A phenylalanine, displayed on a helix with a tryptophan and a leucine close by, marks this site on a nucleotidyltransferase domain-containing protein from Halobacillus. The binder is a nanobody, and both chains are numbered sequentially, without an antibody scheme. All structures and outcomes here come from computation, and none from experiment.

Target: MIPISIIEQITIIADNFSTIDRILLFGSRAYGDHQEDSDIDLAVIAPRMQQFEWLDFSDEIEDKVETLLSIDLIKWEGAPETLQQEINNCYQIVYSRN

Starting nanobody: QVQLQESGGGLVEAGGSLRLSCLGSGLVFLLDAVGWFRQAPGKEREFVAGIDFSSGSTNYADSVKGRFTISRDNAKNTVYLQMSSLKPEDTAVYYCAGLFSDDKGVWGQGTQVTVSS

Computed backbone of the complex, before any changes:
Amino acid sequence: MIPISIIEQITIIADNFSTIDRILLFGSRAYGDHQEDSDIDLAVIAPRMQQFEWLDFSDEIEDKVETLLSIDLIKWEGAPETLQQEINNCYQIVYSRN
Amino acid sequence: QVQLQESGGGLVEAGGSLRLSCLGSGLVFLLDAVGWFRQAPGKEREFVAGIDFSSGSTNYADSVKGRFTISRDNAKNTVYLQMSSLKPEDTAVYYCAGLFSDDKGVWGQGTQVTVSS
Repeated sequence: MIPISIIEQITIIADNFSTIDRILLFGSRAYGDHQEDSDIDLAVIAPRMQQFEWLDFSDEIEDKVETLLSIDLIKWEGAPETLQQEINNCYQIVYSRN
Repeated sequence: QVQLQESGGGLVEAGGSLRLSCLGSGLVFLLDAVGWFRQAPGKEREFVAGIDFSSGSTNYADSVKGRFTISRDNAKNTVYLQMSSLKPEDTAVYYCAGLFSDDKGVWGQGTQVTVSS
């Protein structure tokens, strides 16, 4: 669970990157056992995104999303299989491209 | 920690050439790739060119193919962007950015390139 204002800001940024298919919230905020200051853990599903496009997107998130919380981004396609399985067991969709 | 510093920007006439430098300092051996981006006033930042350090592969935006060349001098910890056949639409702040193996990045502060008609 994350504030709606953060979801809106992420959506605006993600819409500029056509290679992003989905963004998933995982970790304690997806389970609901987080603290108020817990990190926001996001997995970005973008199988066609190029390495420099990722660099641009991750910087846009860090620079432009207005929050005091830490946003930890991972690229889904580069995550270990065990982490992918953990995310698949409990996630929330933050962004999905139509 | 890694720091990147751009240099070589300036004013140049259309059709001219300019070489930008991206000097790395600190633990530069941790970088897997370096790229150049640019941002003109009122426009979105766009990718220009990149070089992957492990493969040596280069990649270019369509708008600069055939005119710009990215290269690396490992001994000097420097990545270059050789720009030729410059057009007024190439006017922008140019940034170099480095990518680490964990997909984190580092950005320089930028250098202004202005191409006059």

At the start, binder Ala33, Phe37 and Phe47 gather around that phenylalanine, target Phe52, while binder Ala97, Leu99 and Trp107 cover target Leu55. Binder Asp52 hydrogen-bonds to target Gln51, and binder Arg45 forms salt bridges with target Asp56 and Asp59. Each design changes the best nanobody so far, called the parent, and is compared with it.

The first design combines Gly35→Leu in CDR1 with Leu99→Tyr in CDR3. The glycine grazes target Phe52, and the leucine rests on target Gln51 and Leu55. It ranks far lower. No reliable complex emerges, and the pair alone cannot show which change is responsible.

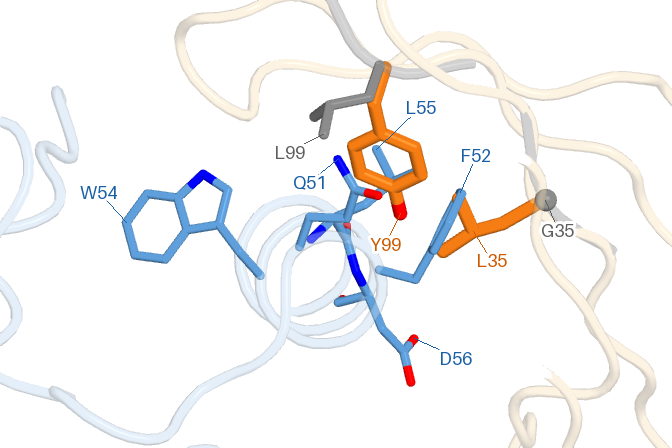
Gly35→Leu and Leu99→Tyr overlaid on the parent complex, with old side chains gray, new ones orange, and target Gln51, Phe52 and Leu55 among the blue residues. In every panel, a dashed line is a polar contact in that particular model; the text follows the consensus of the predictions, so the two can differ.

Gly35→Leu is then made alone, again beside target Phe52. The predicted loss is large. This change suffices to leave the binding mode uncertain, probably because there is little room above the glycine.

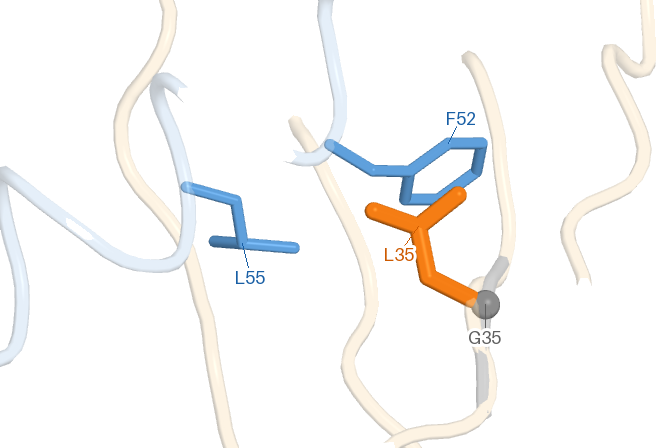
Gly35→Leu overlaid on the parent complex, near target Phe52 and Leu55.

Gly35→Ile puts a differently branched side chain at the same light contact with target Phe52. The design is expected to be a much weaker binder. It too has no dependable placement, suggesting that bulk of either shape crowds this spot.

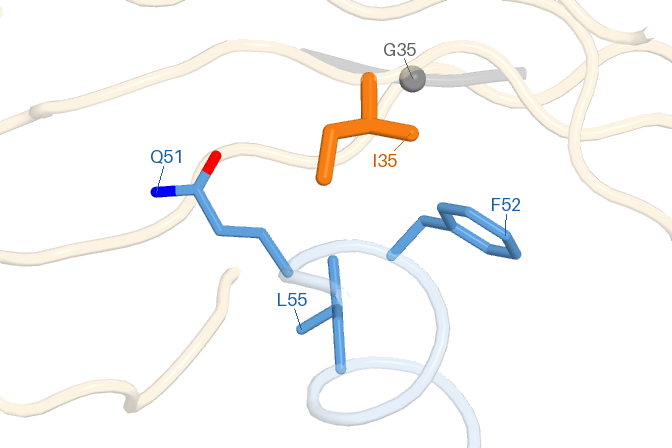
Gly35→Ile with target Gln51, Phe52 and Leu55.

In CDR3, Ala97→Leu and Gly98→Thr replace an alanine that lies against target Leu55 and a glycine that just reaches it. The design ranks far below the parent. Its docking is uncertain, perhaps because the added volume keeps the loop off the helix.

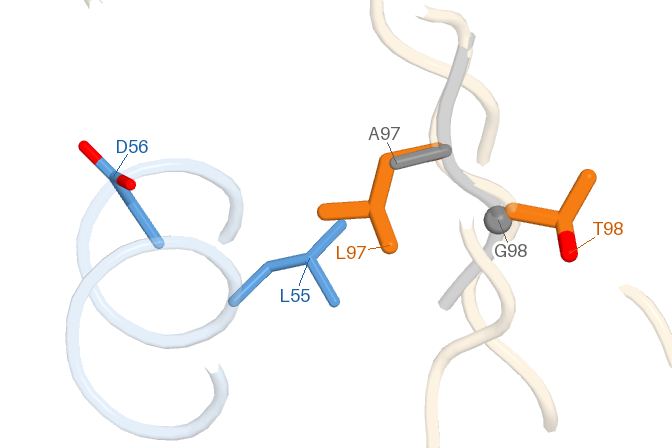
Ala97→Leu and Gly98→Thr overlaid on the parent complex, near target Leu55 and Asp56.

Gly50→Glu adds an acid in CDR2, where the glycine brushes target Phe52. The ranking is essentially unchanged, and the parent stays. The glutamate hydrogen-bonds to target Gln51, and both it and binder Leu99 meet target Phe52. However, binder Ala97 leaves target Leu55, and binder Asp103 loses its backbone hydrogen bond to target Trp54, so gains and losses may cancel.

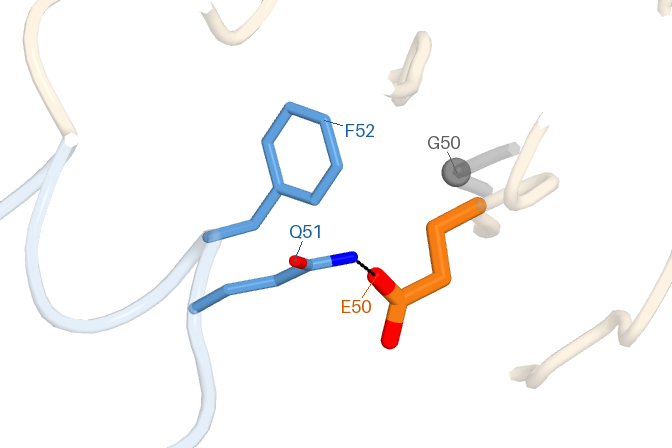
Gly50→Glu with target Gln51 and Phe52.

Gly105→Thr alters a CDR3 glycine at the fringe of target Leu55. This nanobody is predicted to bind much worse. It cannot be placed reliably; the loop may need glycine's small size or backbone freedom.

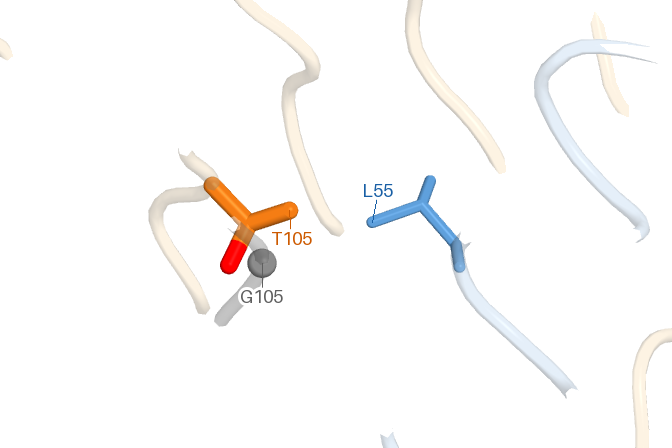
Gly105→Thr with target Leu55.

Gly98→Asp introduces a charge where the glycine skims target Leu55. A large predicted loss follows. The complex is poorly defined, and as with the earlier design carrying threonine here, crowding or a disturbed loop shape is plausible.

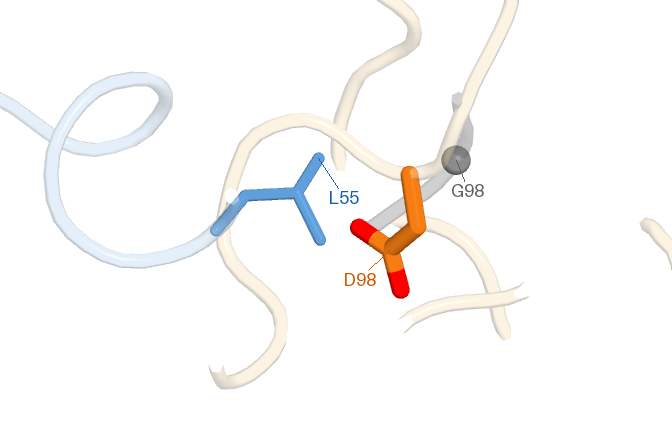
Gly98→Asp overlaid on the parent complex, near target Leu55.

Ala33→Phe enlarges a CDR1 residue that contacts only target Phe52. The modelled interface improves, and this design becomes the parent. The ring spans target Gln51, Phe52 and Leu55, and binder Leu99 now reaches target Trp54. Position 33 apparently has room for a broad side chain that covers more of the helix's nonpolar face.

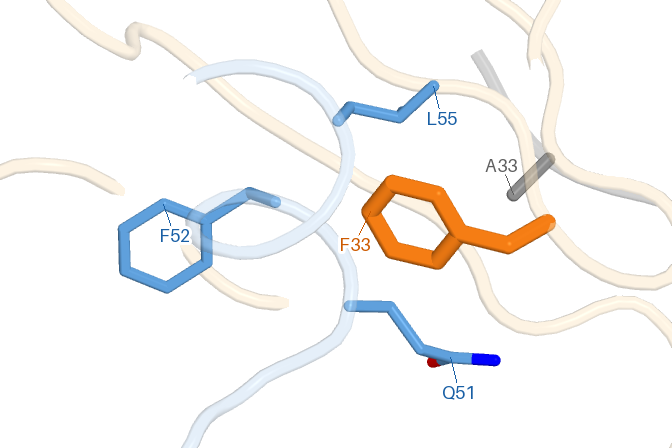
Ala33→Phe with target Gln51, Phe52 and Leu55.

Asn59→Gly removes a CDR2 side chain in faint contact with target Gln50 and Phe52. The design ranks about level with the parent and is not kept. The glycine makes no lasting contact, so the asparagine probably contributes little.

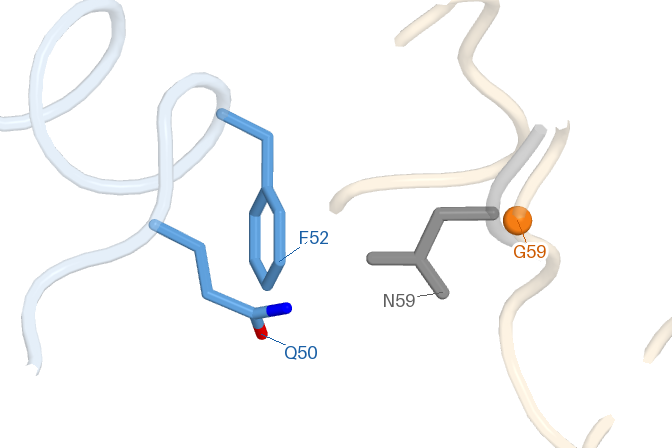
Asn59→Gly with target Gln50 and Phe52.

Leu99→Tyr is now made alone, replacing a leucine that lies against target Gln51, Trp54 and Leu55. It ranks far lower. No trustworthy arrangement is found, possibly because the longer, rigid ring cannot fit the leucine's space.

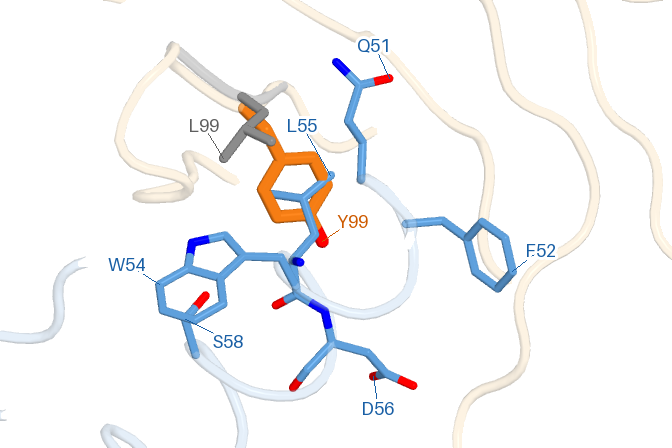
Leu99→Tyr overlaid on the parent complex, near target Gln51, Trp54 and Leu55.

Leu99→Thr shortens that same side chain, while Gly105→Leu enlarges the glycine bordering target Leu55. The result is expected to be a far weaker binder. With the binding mode unresolved, lost packing at 99 and crowding at 105 both remain possible causes.

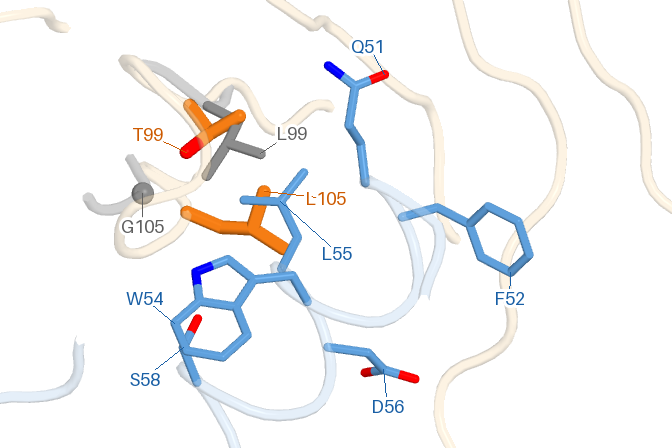
Leu99→Thr and Gly105→Leu overlaid on the parent complex, near target Gln51, Trp54 and Leu55.

Phe33→Met exchanges the ring covering target Gln51, Phe52 and Leu55 for a flexible chain. The modelled interface deteriorates sharply. Methionine keeps the first two contacts but misses target Leu55, as do binder Phe37 and Ala97, and binder Asp52 loses its hydrogen bond to target Gln51. The ring seems to help seat its neighbours, which hydrophobicity alone may not achieve.

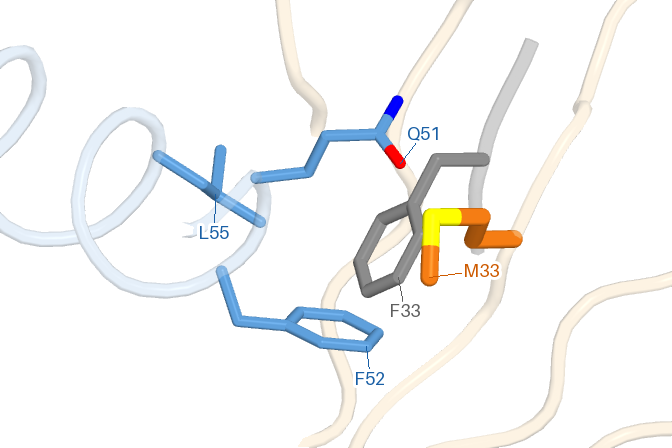
Phe33→Met with target Gln51, Phe52 and Leu55.

Asp32→Thr in CDR1 comes with Asp103→Tyr in CDR3. Binder Asp32 hardly meets target Gln51, whereas binder Asp103 leans on target Trp54 and makes a backbone hydrogen bond to it. The design ranks higher, and both changes pass into the new parent. Tyrosine keeps both interactions and extends to target Lys75 and Gly78, although binder Leu99 slips off target Trp54. The threonine stays marginal, so the ring's wider reach is a plausible explanation, but this design does not separate the two changes.

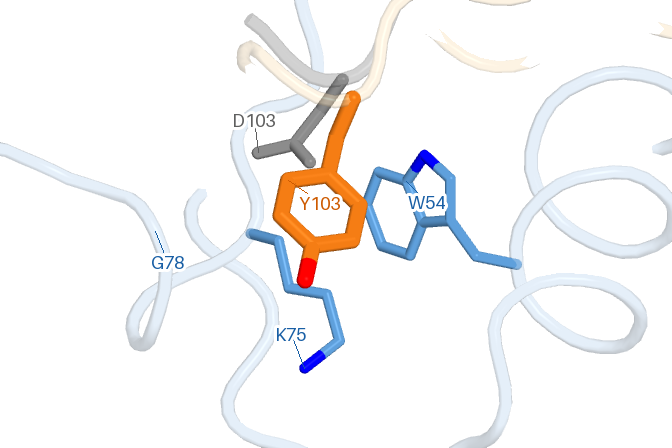
Asp103→Tyr with target Trp54, Lys75 and Gly78.

Leu99→Trp and Tyr103→Thr replace the leucine on target Gln51 and Leu55 and the tyrosine on target Trp54, Lys75 and Gly78. The pair is predicted to bind much worse. There is no dependable complex to inspect, though an oversized ring at 99 and a missing one at 103 could both matter.

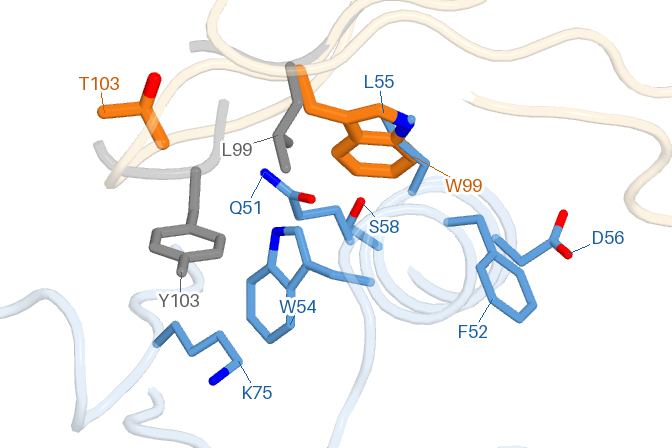
Leu99→Trp and Tyr103→Thr overlaid on the parent complex, near target Gln51, Trp54, Leu55 and Lys75.

Ala97→Ser and Leu99→Ser put small polar groups at two positions covering target Leu55, the second also touching target Gln51. The predicted loss is large. Binder Ser97 scarcely reaches target Leu55, Ser99 retains only that contact, and binder Asp52 loses its hydrogen bond. New hydrogen bonds join binder Thr32 to target Gln51 and binder Asn59 to target Gln50, and binder Arg45 settles against target Asp59. These apparently cannot replace nonpolar cover on the helix.

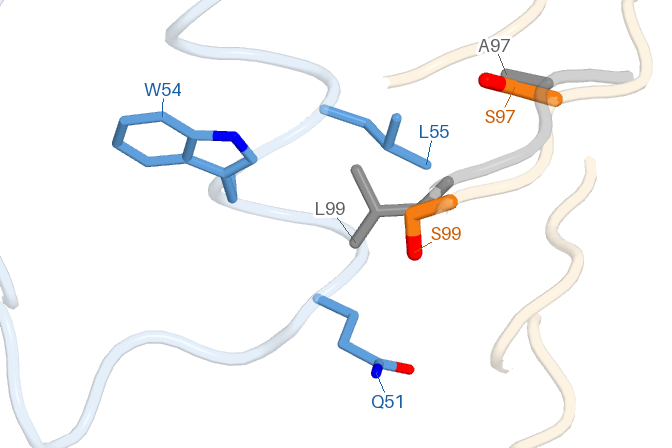
Ala97→Ser and Leu99→Ser with target Gln51, Trp54 and Leu55.

Tyr103→Gly removes the ring lying against target Trp54, Lys75 and Gly78. The design ranks lower. The backbone hydrogen bond to target Trp54 survives while the packing disappears, which suggests that the tyrosine side chain contributes in its own right.

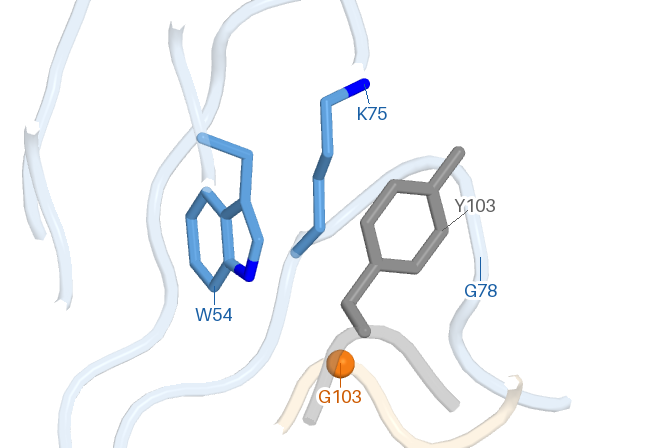
Tyr103→Gly with target Trp54, Lys75 and Gly78.

Asp52→His changes the CDR2 hydrogen-bond partner of target Gln51, and Leu99→Val trims the leucine on target Gln51 and Leu55. The modelled interface deteriorates greatly. Both new residues keep those contacts, but binder Arg45 loses its salt bridge to target Asp56. That may reflect a shift in seating, though the local contacts do not explain so large a drop.

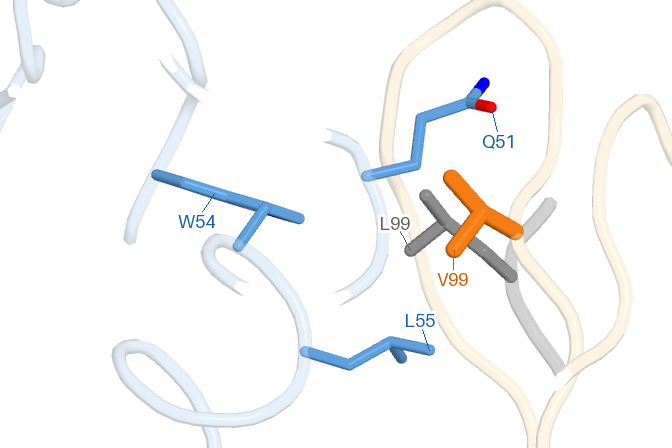
Leu99→Val with target Gln51, Trp54 and Leu55.

Leu99→Arg and Tyr103→Gln place long polar side chains where leucine meets target Gln51 and Leu55 and tyrosine meets target Trp54, Lys75 and Gly78. The design ranks far below the parent. Its placement is uncertain; a charge against nonpolar surface and the loss of the ring are both possible costs.

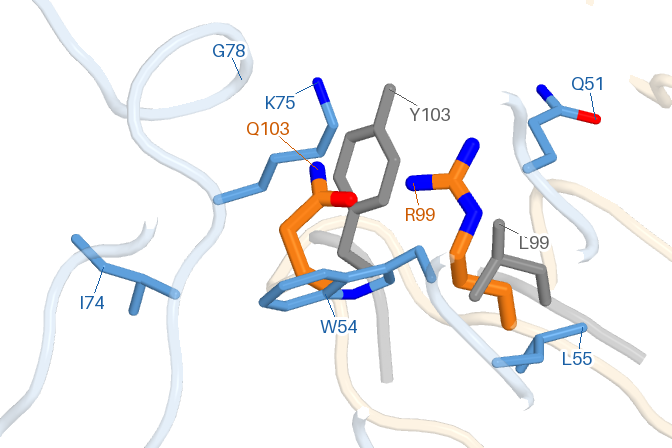
Leu99→Arg and Tyr103→Gln with target Gln51, Trp54, Leu55, Lys75 and Gly78.

The best design overall carries Asp32→Thr, Ala33→Phe and Asp103→Tyr. It ranks far higher than the starting nanobody, and its interface is predicted with confidence.

Final nanobody: QVQLQESGGGLVEAGGSLRLSCLGSGLVFLLTFVGWFRQAPGKEREFVAGIDFSSGSTNYADSVKGRFTISRDNAKNTVYLQMSSLKPEDTAVYYCAGLFSDYKGVWGQGTQVTVSS

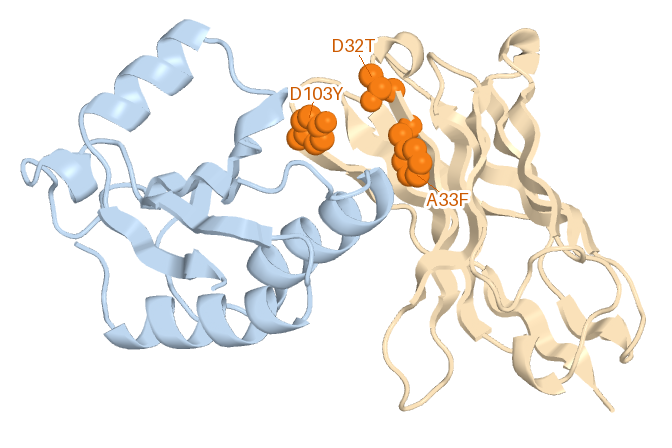
The final complex, with the target pale blue, the binder pale orange and the side chains changed from the start as orange spheres.

The predictions favor a close-fitting nonpolar surface over target Phe52 and Leu55. On the binder, that means an aromatic ring at 33, where phenylalanine outranks alanine and methionine, supported by Ala97, Leu99 and framework Phe37, Phe47 and Trp107. Tyrosine at 103 extends the interface from target Trp54 to Lys75 and Gly78. The best model also keeps binder Asp52 bonded to target Gln51 and binder Arg45 paired with target Asp56 and Asp59.

They disfavor bulk at binder Gly35, Gly98 and Gly105, whose light contacts should not be taken for empty space. Binder Leu99 and Ala97 are best retained too: every design replacing either ranks far lower, although only Leu99→Tyr is tested alone. New hydrogen bonds bring no predicted gain in the designs that give up packing on target Leu55.